# Nanobody substitutions at the surface of APE_1980.1

A helical glutamate, met by a nanobody's CDR2 loop, marked one side of the modelled binding site on protein APE_1980.1 from Thermoproteota. The site also offered a leucine-glycine-leucine loop, a nonpolar patch and several basic side chains.

Target sequence: MEEHPRAWIISVGNELLIGRTINTNAAWLGSRLTLLGFEVERVVTVPDRVEDIAEEVGRALGRARVVITTGGLGPTYDDVTLQGVAMALGRGLKLHPGALEMVRRFYSKRGLGLTEDRVKMAMLPDGAEPLENPVGAAPGAVVEARGSLVASLPGVPSEMEAMFEKALRPLLEEIAPPGAVVECGIAVVGVPESSLAPYIKEASRVSPRVYVKSHPQGSEIGKPLVRVRVLARASTLEEARAEALKALEKVRRGVEELGGSISEEDSC

Starting nanobody: QVQLQESGGGLVQAGGSLRLSCAASGSDVSKNVVTWYRQAPGKQREWVATMLPSGQKFYASSVEGRFTLSRDNAKNTVYLQMNSLKPEDTAVYYCNLYDGDKEYWGQGTQVTVSS

Predicted starting complex, target first:
């Protein structure tokens, strides 16, 4: 039985691939999925092409419990994410009446009607349910297939975040593993990461339930700044915090022995 | 001023057929999204079928294979051919059209399917 169900994030957009836009959506989603107890196995960026989207979604089906796409849901010709998802599922697109009502309502509030391009945003893979967009026009979509929950979210960060919190998170909570996940950390000053490494390794071995990572925040020479993060998982929040603090204590001891100091703490 | 007039409803036995018409004036059915809805007593209005300006057509799963959209641009009319009618198809059928920023509805036509 899989204790840590896997998740894939598939980011759609030519602008991401050419470096014009930083992929903040993937980082945001990765943090939320991790705290829900999923193992984010892959973040993959693909162009605005049906075949590329379908290939990556297809690779995730049956392998990941959760597959999330972002971007490509708007009304223009290069908004092709749902076509790619439908292709991966071996399904067609169908006009969904709930999605159509969401689109109609969005535009009606603004004194606008439905055009062919606006109606096409309500075309979902057969068997999918719409996700309401609290901020923008394009509904998302969710469908269960081959043991995977496939969800498509818009690319604009404010729309994506709002849709996740309002519509997708409740569905994910139903399939998330039981227990709690916490993340906390410290900022270490005056100790190079290479000097901390043995203590990071020791902290990571306190429990199989912790993951410890250091992140240097600049030059290792001079006055180094290293941020140490601990992720802990347990059956209760109290236990997860205890595991995390135990690992951090090992790191704190190392900082003291090496003559460093702690400038910030992010409590569990 | 846009007006929609539905016609073609009536009483029919199960298994029978009817053709509903939605005749528009003041708006061009070939350039606008046209939708059929239906509402049975005590139920919420239900989407039935949509025709796009391109001619692409979509149907609710409950009617797919039995109902067919068509249009006659010279008469500025959209048709809903309803075959293999069932008692659960009994409802008032409404034509809906979007012209620019405005939504328009017809008055409805009653379809009654007897068992």
């Amino acid at each position: 039985m899989e204790e840590h169900p896997r998740a894939w994030i598939i980011s759609v957009g030519n602008e991401l691939l050419i470096g014009r836009t930083i992929n903040t959506n993937a980082a945001w989603l990765g943090s939320r999925l991790t705290l829900l107890g999923f193992e984010v196995e892959r973040v993959v960026t693909v162009p605005d092409r049906v075949e590329d989207i379908a290939e990556e979604v297809g690779r995730a089906l049956g392998r990941a419990r959760v597959v999330i796409t972002t971007g490509g849901l708007g009304p223009t010709y290069d908004d092709v994410t749902l076509q790619g998802v439908a292709m991966a599922l071996g399904r067609g697109l169908k006009l969904h009446p709930g999605a159509l009502e969401m689109v109609r309502r969005f535009y009606s509030k603004r004194g606008l009607g439905l055009t062919e391009d606006r109606v096409k945003m309500a075309m979902l893979p057969d068997g999918a349910e719409p996700l309401e967009n609290p901020v923008g026009a394009a509904p998302g979509a969710v469908v269960e297939a081959r043991g995977s929950l496939v969800a498509s979210l818009p690319g604009v960060p404010s729309e994506m975040e709002a849709m996740f919190e309002k519509a997708l998170r409740p569905l994910l909570e139903e399939i998330a593993p039981p227990g709690a996940v916490v993340e906390c950390g410290i900022a270490v000053v005056g100790v190079p990461e290479s000097s901390l490494a043995p203590y990071i390794k020791e902290a990571s071995r306190v429990s199989p339930r912790v993951y410890v990572k250091s992140h240097p925040q600049g030059s290792e020479i001079g006055k180094p700044l290293v941020r140490v993060r601990v992720l802990a998982r347990a059956s209760t929040l109290e236990e997860a915090r205890a595991e995390a603090l135990k690992a951090l204590e090992k790191v704190r001891r190392g900082v003291e022995e090496l003559g460093g100091s702690i400038s910030e703490e992010d409590s569990c | 001023q846009v007006q929609l007039q539905e016609s073609g409803g009536g009483l029919v036995q199960a298994g029978g057929s009817l053709r509903l018409s939605c005749a528009a004036s003041g708006s061009d059915v070939s350039k606008n999204v046209v939708t059929w809805y239906r509402q049975a007593p005590g139920k919420q209005r239900e989407w039935v079928a949509t025709m796009l300006p391109s001619g692409q057509k979509f149907y609710a799963s409950s009617v797919e294979g039995r109902f067919t959209l068509s249009r006659d641009n010279a008469k500025n009319t959209v048709y809903l051919q309803m075959n293999s009618l069932k008692p659960e198809d009994t409802a008032v059928y409404y034509c809906n059209l979007y012209d620019g920023d405005k939504e328009y509805w017809g008055q409805g036509t009653q379809v009654t399917v007897s068992s």

Numbering is sequential along each chain and follows no antibody scheme. All structures and binding outcomes were computer predictions, not measurements.

At the start, binder Leu52, Pro53 and Ser54 gathered around that glutamate, target Glu116. Binder Trp47, Thr50 and Phe58 covered target Leu95. In CDR3, Tyr98 and Asp101 lay along the target's Leu112–Leu114 loop. Salt bridges joined binder Glu64 to target Lys94, and binder Glu103 to target Arg104.

## L52F

The L52F complex was predicted to be far weaker than the starting one. In CDR2, Leu52 had rested against target Glu116 and Val119; with phenylalanine, the binder could not be placed reliably. The rigid ring may have fitted this spot poorly, and leucine stayed.

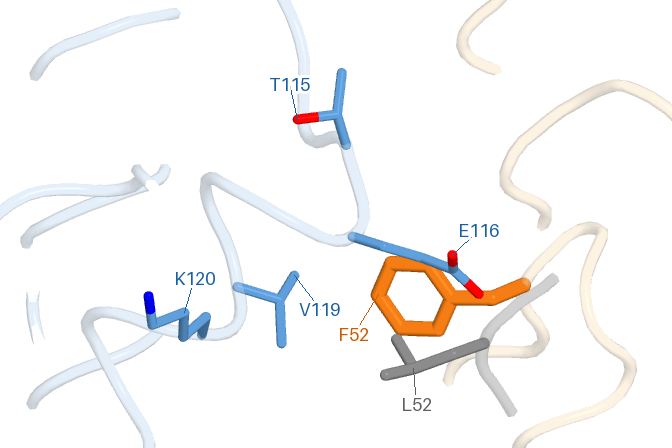
L52F beside target Thr115, Glu116, Val119 and Lys120, with the old side chain gray, the new one orange and target residues blue. Here and below, any dashes link polar atoms that lie close in one sampled model; only those that persist from model to model count as bonds in the text.

## F58W

Following F58W, the binder was expected to hold the target about as tightly as before. Binder Phe58 had contacted target Leu95 and Met123, and tryptophan also reached target Lys94. The wider coverage brought no evident benefit, so the starting design remained the running best.

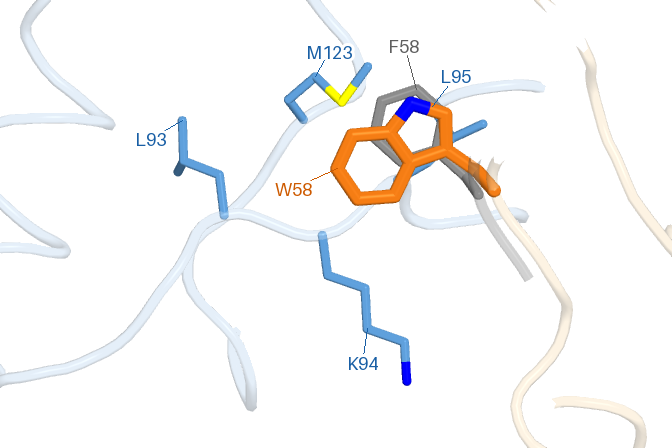
F58W with target Leu93, Lys94, Leu95 and Met123.

## F58K+K102E

For F58K+K102E, predicted affinity improved, and this mutant became the running best. Binder Lys58 still lay against target Leu95 and Met123, plausibly through the hydrocarbon stem of its side chain. In CDR3, Lys102 had lacked a steady partner, whereas Glu102 grazed target Gly111.

Elsewhere, binder Val33, Trp47 and Tyr98 gained contacts with target Leu114, Leu100 and Leu112, respectively, while binder Thr50 and Asp101 eased away from target Leu95 and Leu112. Neither substitution was tested alone, so neither could take the credit.

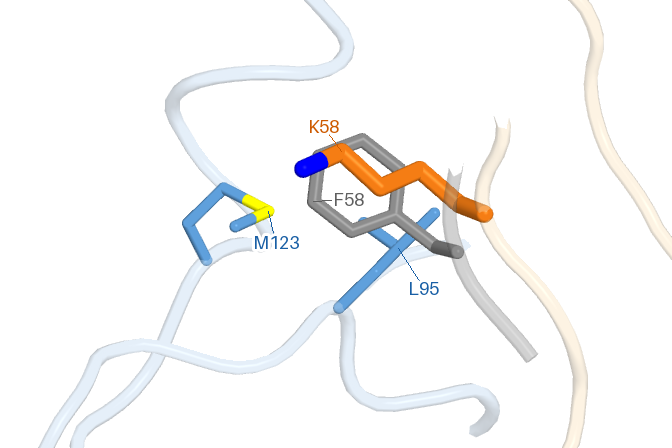
F58K next to target Leu95 and Met123.

## S54N+Y98F

Compared with the running best, S54N+Y98F was predicted to reduce affinity sharply, and it was dropped. Binder Ser54 had hydrogen-bonded to target Glu116, and binder Tyr98 had stretched along target Leu112 through Thr115. One substitution lengthened a small polar side chain and the other removed a hydroxyl. With no dependable bound structure, their effects could not be separated.

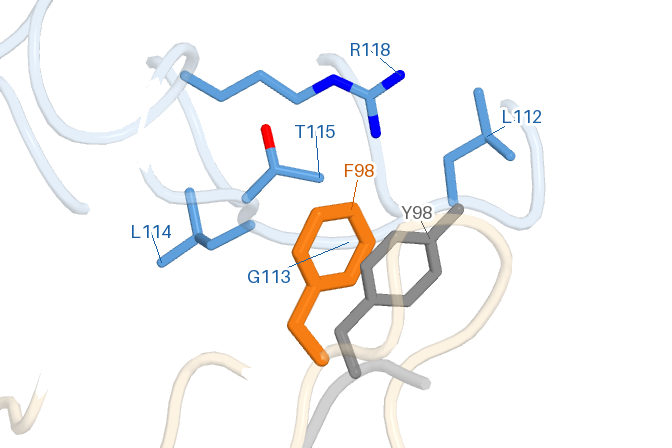
Y98F laid onto the earlier design's pose, with target Leu112 through Thr115 and Arg118.

## E103P

The E103P mutant was expected to bind far less avidly than the running best and was not kept. Binder Glu103 had formed a salt bridge with target Arg104 and a hydrogen bond with target Ser108. Proline's side chain can supply neither, and its ring restricts the backbone. Either cost might explain why no convincing complex emerged.

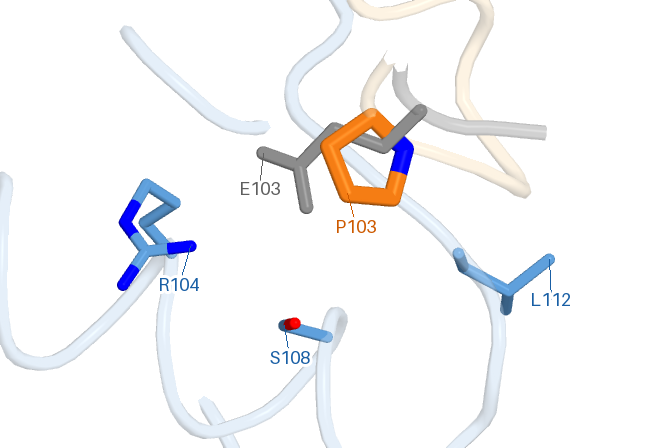
E103P superimposed on the earlier design's pose, near target Arg104, Ser108 and Leu112.

## L52Y+S54N

The computed effect of L52Y+S54N on binding was a large reduction, leaving the running best unchanged. Both original residues had engaged target Glu116, and the mutant found no trustworthy placement. The resemblance to L52F suggested that a ring at binder position 52 was unwelcome, although Asn54 could have contributed.

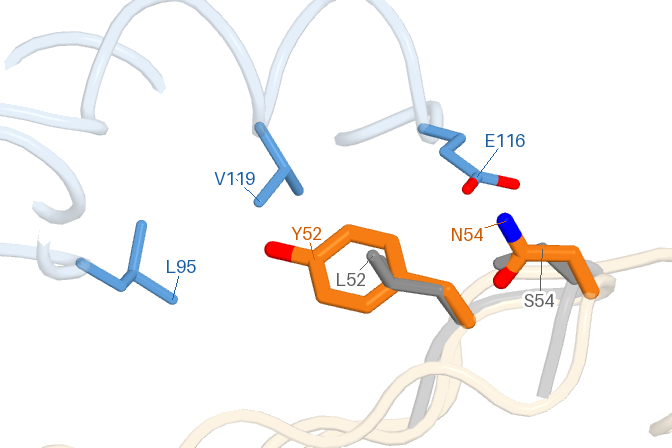
L52Y+S54N laid onto the earlier design's pose, with target Leu95, Glu116 and Val119.

## D28I

The D28I complex was modelled as tighter than the running best, and the substitution was carried forward. Neither aspartate nor isoleucine at this CDR1 position made steady contact with the target, although binder Trp105 now met target Arg104. An indirect effect on loop shape or charge was possible, but the contacts did not establish a cause.

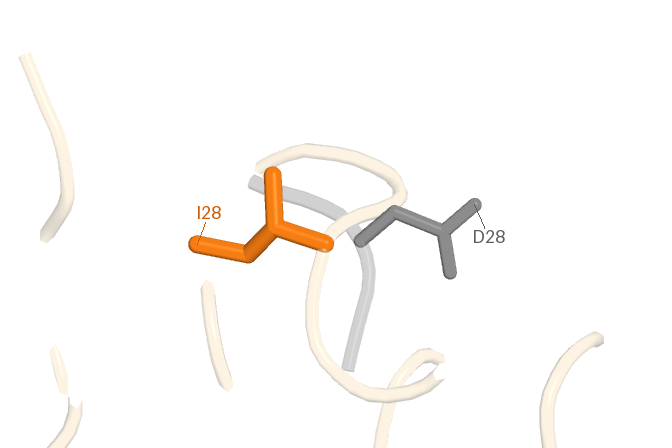
D28I, with no target residue close enough to be drawn.

## Y98S

Following Y98S, the binder was predicted to grip the target more tightly, making this the running best. Binder Tyr98 had leaned on target Leu112, Gly113 and Thr115; serine sat against target Gly113 and Leu114.

The contact between binder Trp105 and target Arg104 disappeared, but binder Gly100 gained backbone-to-backbone hydrogen bonds with target Gly113 and Leu114, plus a backbone hydrogen bond to target Arg118. Removing the ring probably let CDR3 settle against the target loop. A large side chain can make contacts of its own while obstructing better ones.

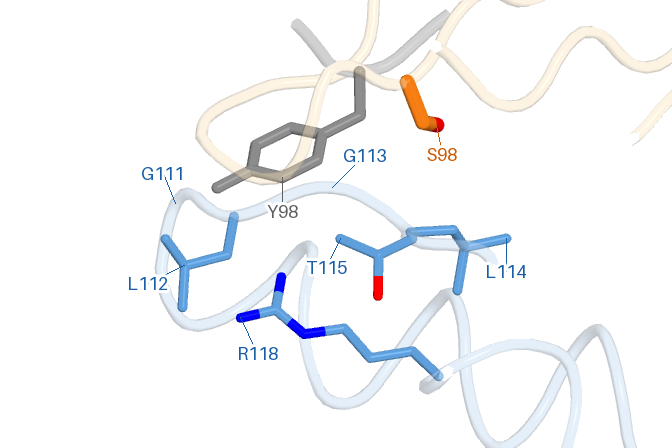
Y98S alongside target Gly111 through Thr115 and Arg118.

## E103P with Ser98 in place

For E103P in this background, predicted affinity fell far below the running best, so glutamate stayed. This time a bound structure was available: binder Pro103 touched target Gly113, and the links to target Arg104 and Ser108 were gone. New hydrogen bonds from binder Ser98 and Asp101 to the target loop's backbone apparently could not compensate.

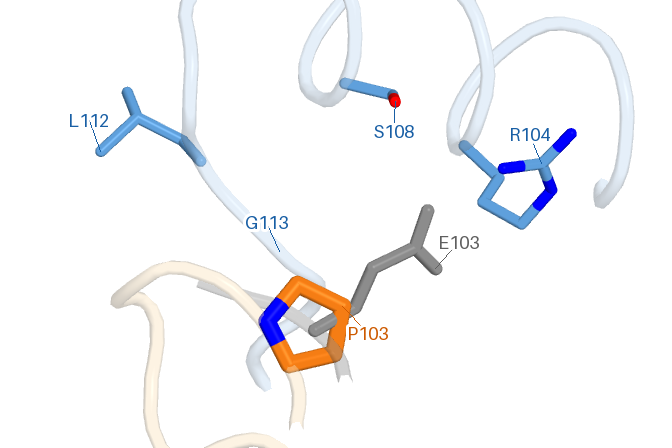
E103P with target Arg104, Ser108, Leu112 and Gly113.

## D101N

Compared with the running best, D101N was predicted to roughly preserve affinity, and it was not adopted. Aspartate and asparagine alike only brushed target Gly111, Leu112 and Gly113. Because these side chains have similar shapes, the result suggested that charge mattered little here.

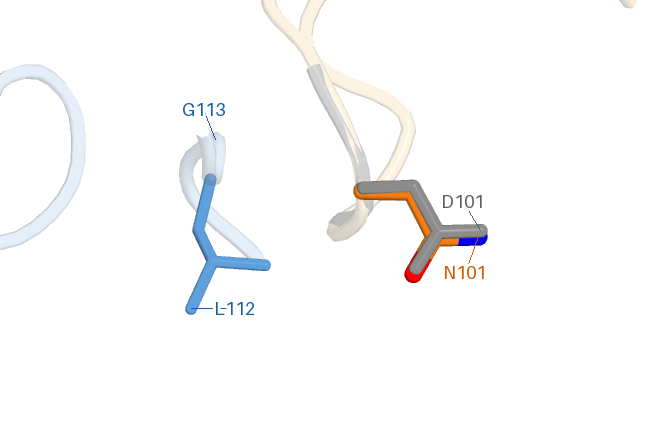
D101N near target Leu112 and Gly113.

## G100P+D101I

The G100P+D101I mutant was expected to bind less avidly than the running best and was set aside. Binder Pro100 met target Thr115 and kept the bond to target Arg118, but lost glycine's backbone pairing with target Gly113 and Leu114. Binder Asp99 paired with Gly113 instead, while Ile101 remained at the fringe. Proline lacks a backbone NH, which offered a plausible explanation, though isoleucine's share was unknown.

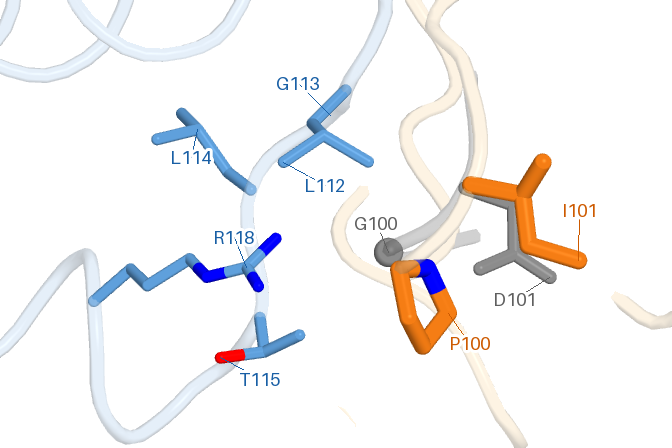
G100P+D101I beside target Leu112 through Thr115 and Arg118.

## G100F

The modelled effect of G100F on binding was a reduction, so glycine was retained. Binder Phe100 lay against target Thr115 and Arg118 and preserved the backbone bonds to target Gly113 and Arg118, but not Leu114. Binder Ser98 left Gly113 and, along with Asp99, formed new hydrogen bonds to the target loop. Together with the proline mutant, this suggested that glycine's small size and flexibility suited the loop better than these rearrangements did.

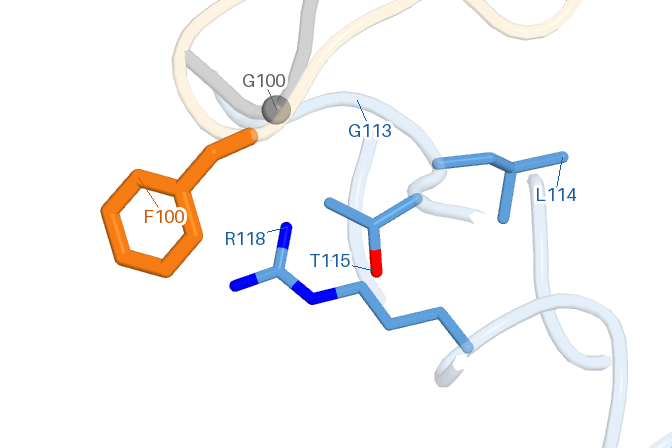
G100F with target Gly113, Leu114, Thr115 and Arg118.

## S54K

The S54K complex was predicted to be weaker than the running best, and serine stayed. Lysine might seem a natural partner for target Glu116, yet it merely rested against it, losing serine's hydrogen bonds without forming a salt bridge. Its chain was probably too long to position the charge usefully.

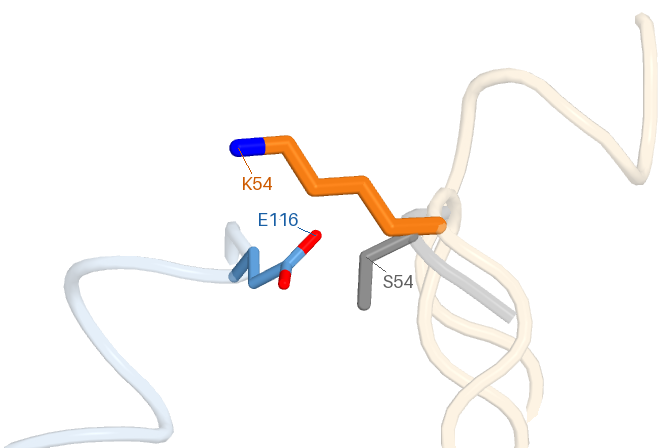
S54K beside target Glu116.

## T50S+L52N

Following T50S+L52N, computed binding was far weaker than for the running best, and the pair was discarded. Binder Thr50 had only skimmed target Leu95 and Leu100, whereas Leu52 had nestled against target Glu116 and Val119. Putting a polar amide beside that valine may have been costly, but the mutant had no reliable placement and T50S was never tested alone.

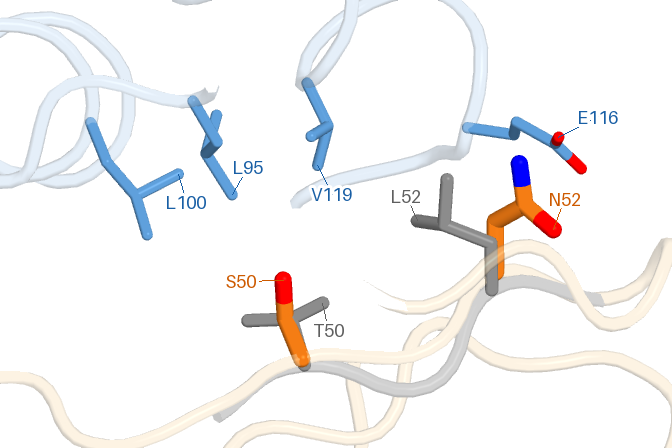
T50S+L52N laid onto the earlier design's pose, with target Leu95, Leu100, Glu116 and Val119.

## S54N

For S54N alone, predicted affinity diminished, and the running best stood. Binder Asn54 still hydrogen-bonded to target Glu116, but the backbone bond was lost, as was binder Leu52's contact with that glutamate. The larger side chain may have nudged CDR2 away. Both earlier pairs containing S54N had fared far worse, hinting that their other substitutions also hurt, although the background differed.

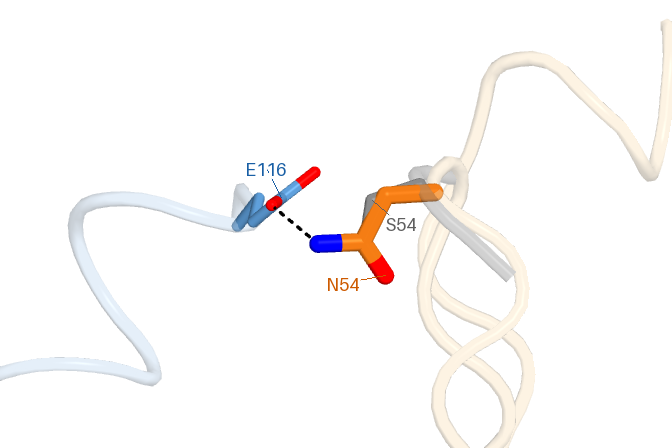
S54N next to target Glu116.

## What the predictions favored

The overall best was D28I+F58K+Y98S+K102E, with a confidently modelled interface and far better predicted binding than the start.

Final nanobody: QVQLQESGGGLVQAGGSLRLSCAASGSIVSKNVVTWYRQAPGKQREWVATMLPSGQKKYASSVEGRFTLSRDNAKNTVYLQMNSLKPEDTAVYYCNLSDGDEEYWGQGTQVTVSS

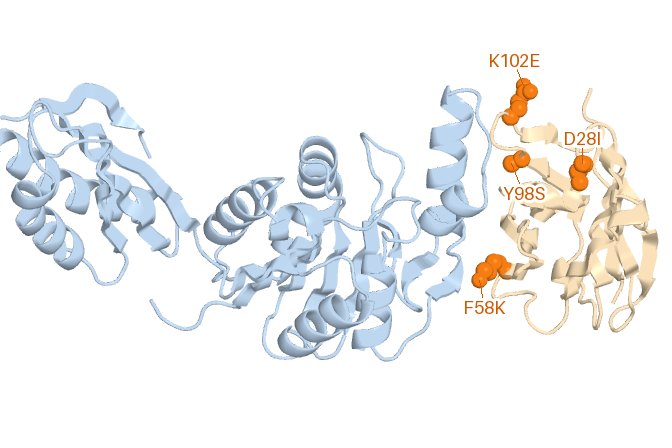
The whole final complex, with the target pale blue, the binder pale orange and side chains that differ from the start as orange spheres.

At target Glu116 and Val119, the predictions favored an aliphatic leucine at binder position 52 and a small, hydrogen-bonding serine at 54. Along target Gly113, Leu114 and Arg118, they favored compact binder Ser98 and Gly100, which allowed backbone hydrogen bonding. Target Arg104 and Ser108 were well served by the acidic binder Glu103.

Binder position 58 accepted aromatic or long side chains over target Leu95 and Met123, and position 101 tolerated losing its charge. Binder Val33, Trp47 and Glu64 supplied nonpolar contacts and a salt bridge but were never varied. The predictions argued against rings at binder position 52, and less certainly a polar residue there, longer side chains at 54, replacing Gly100, and proline at 103.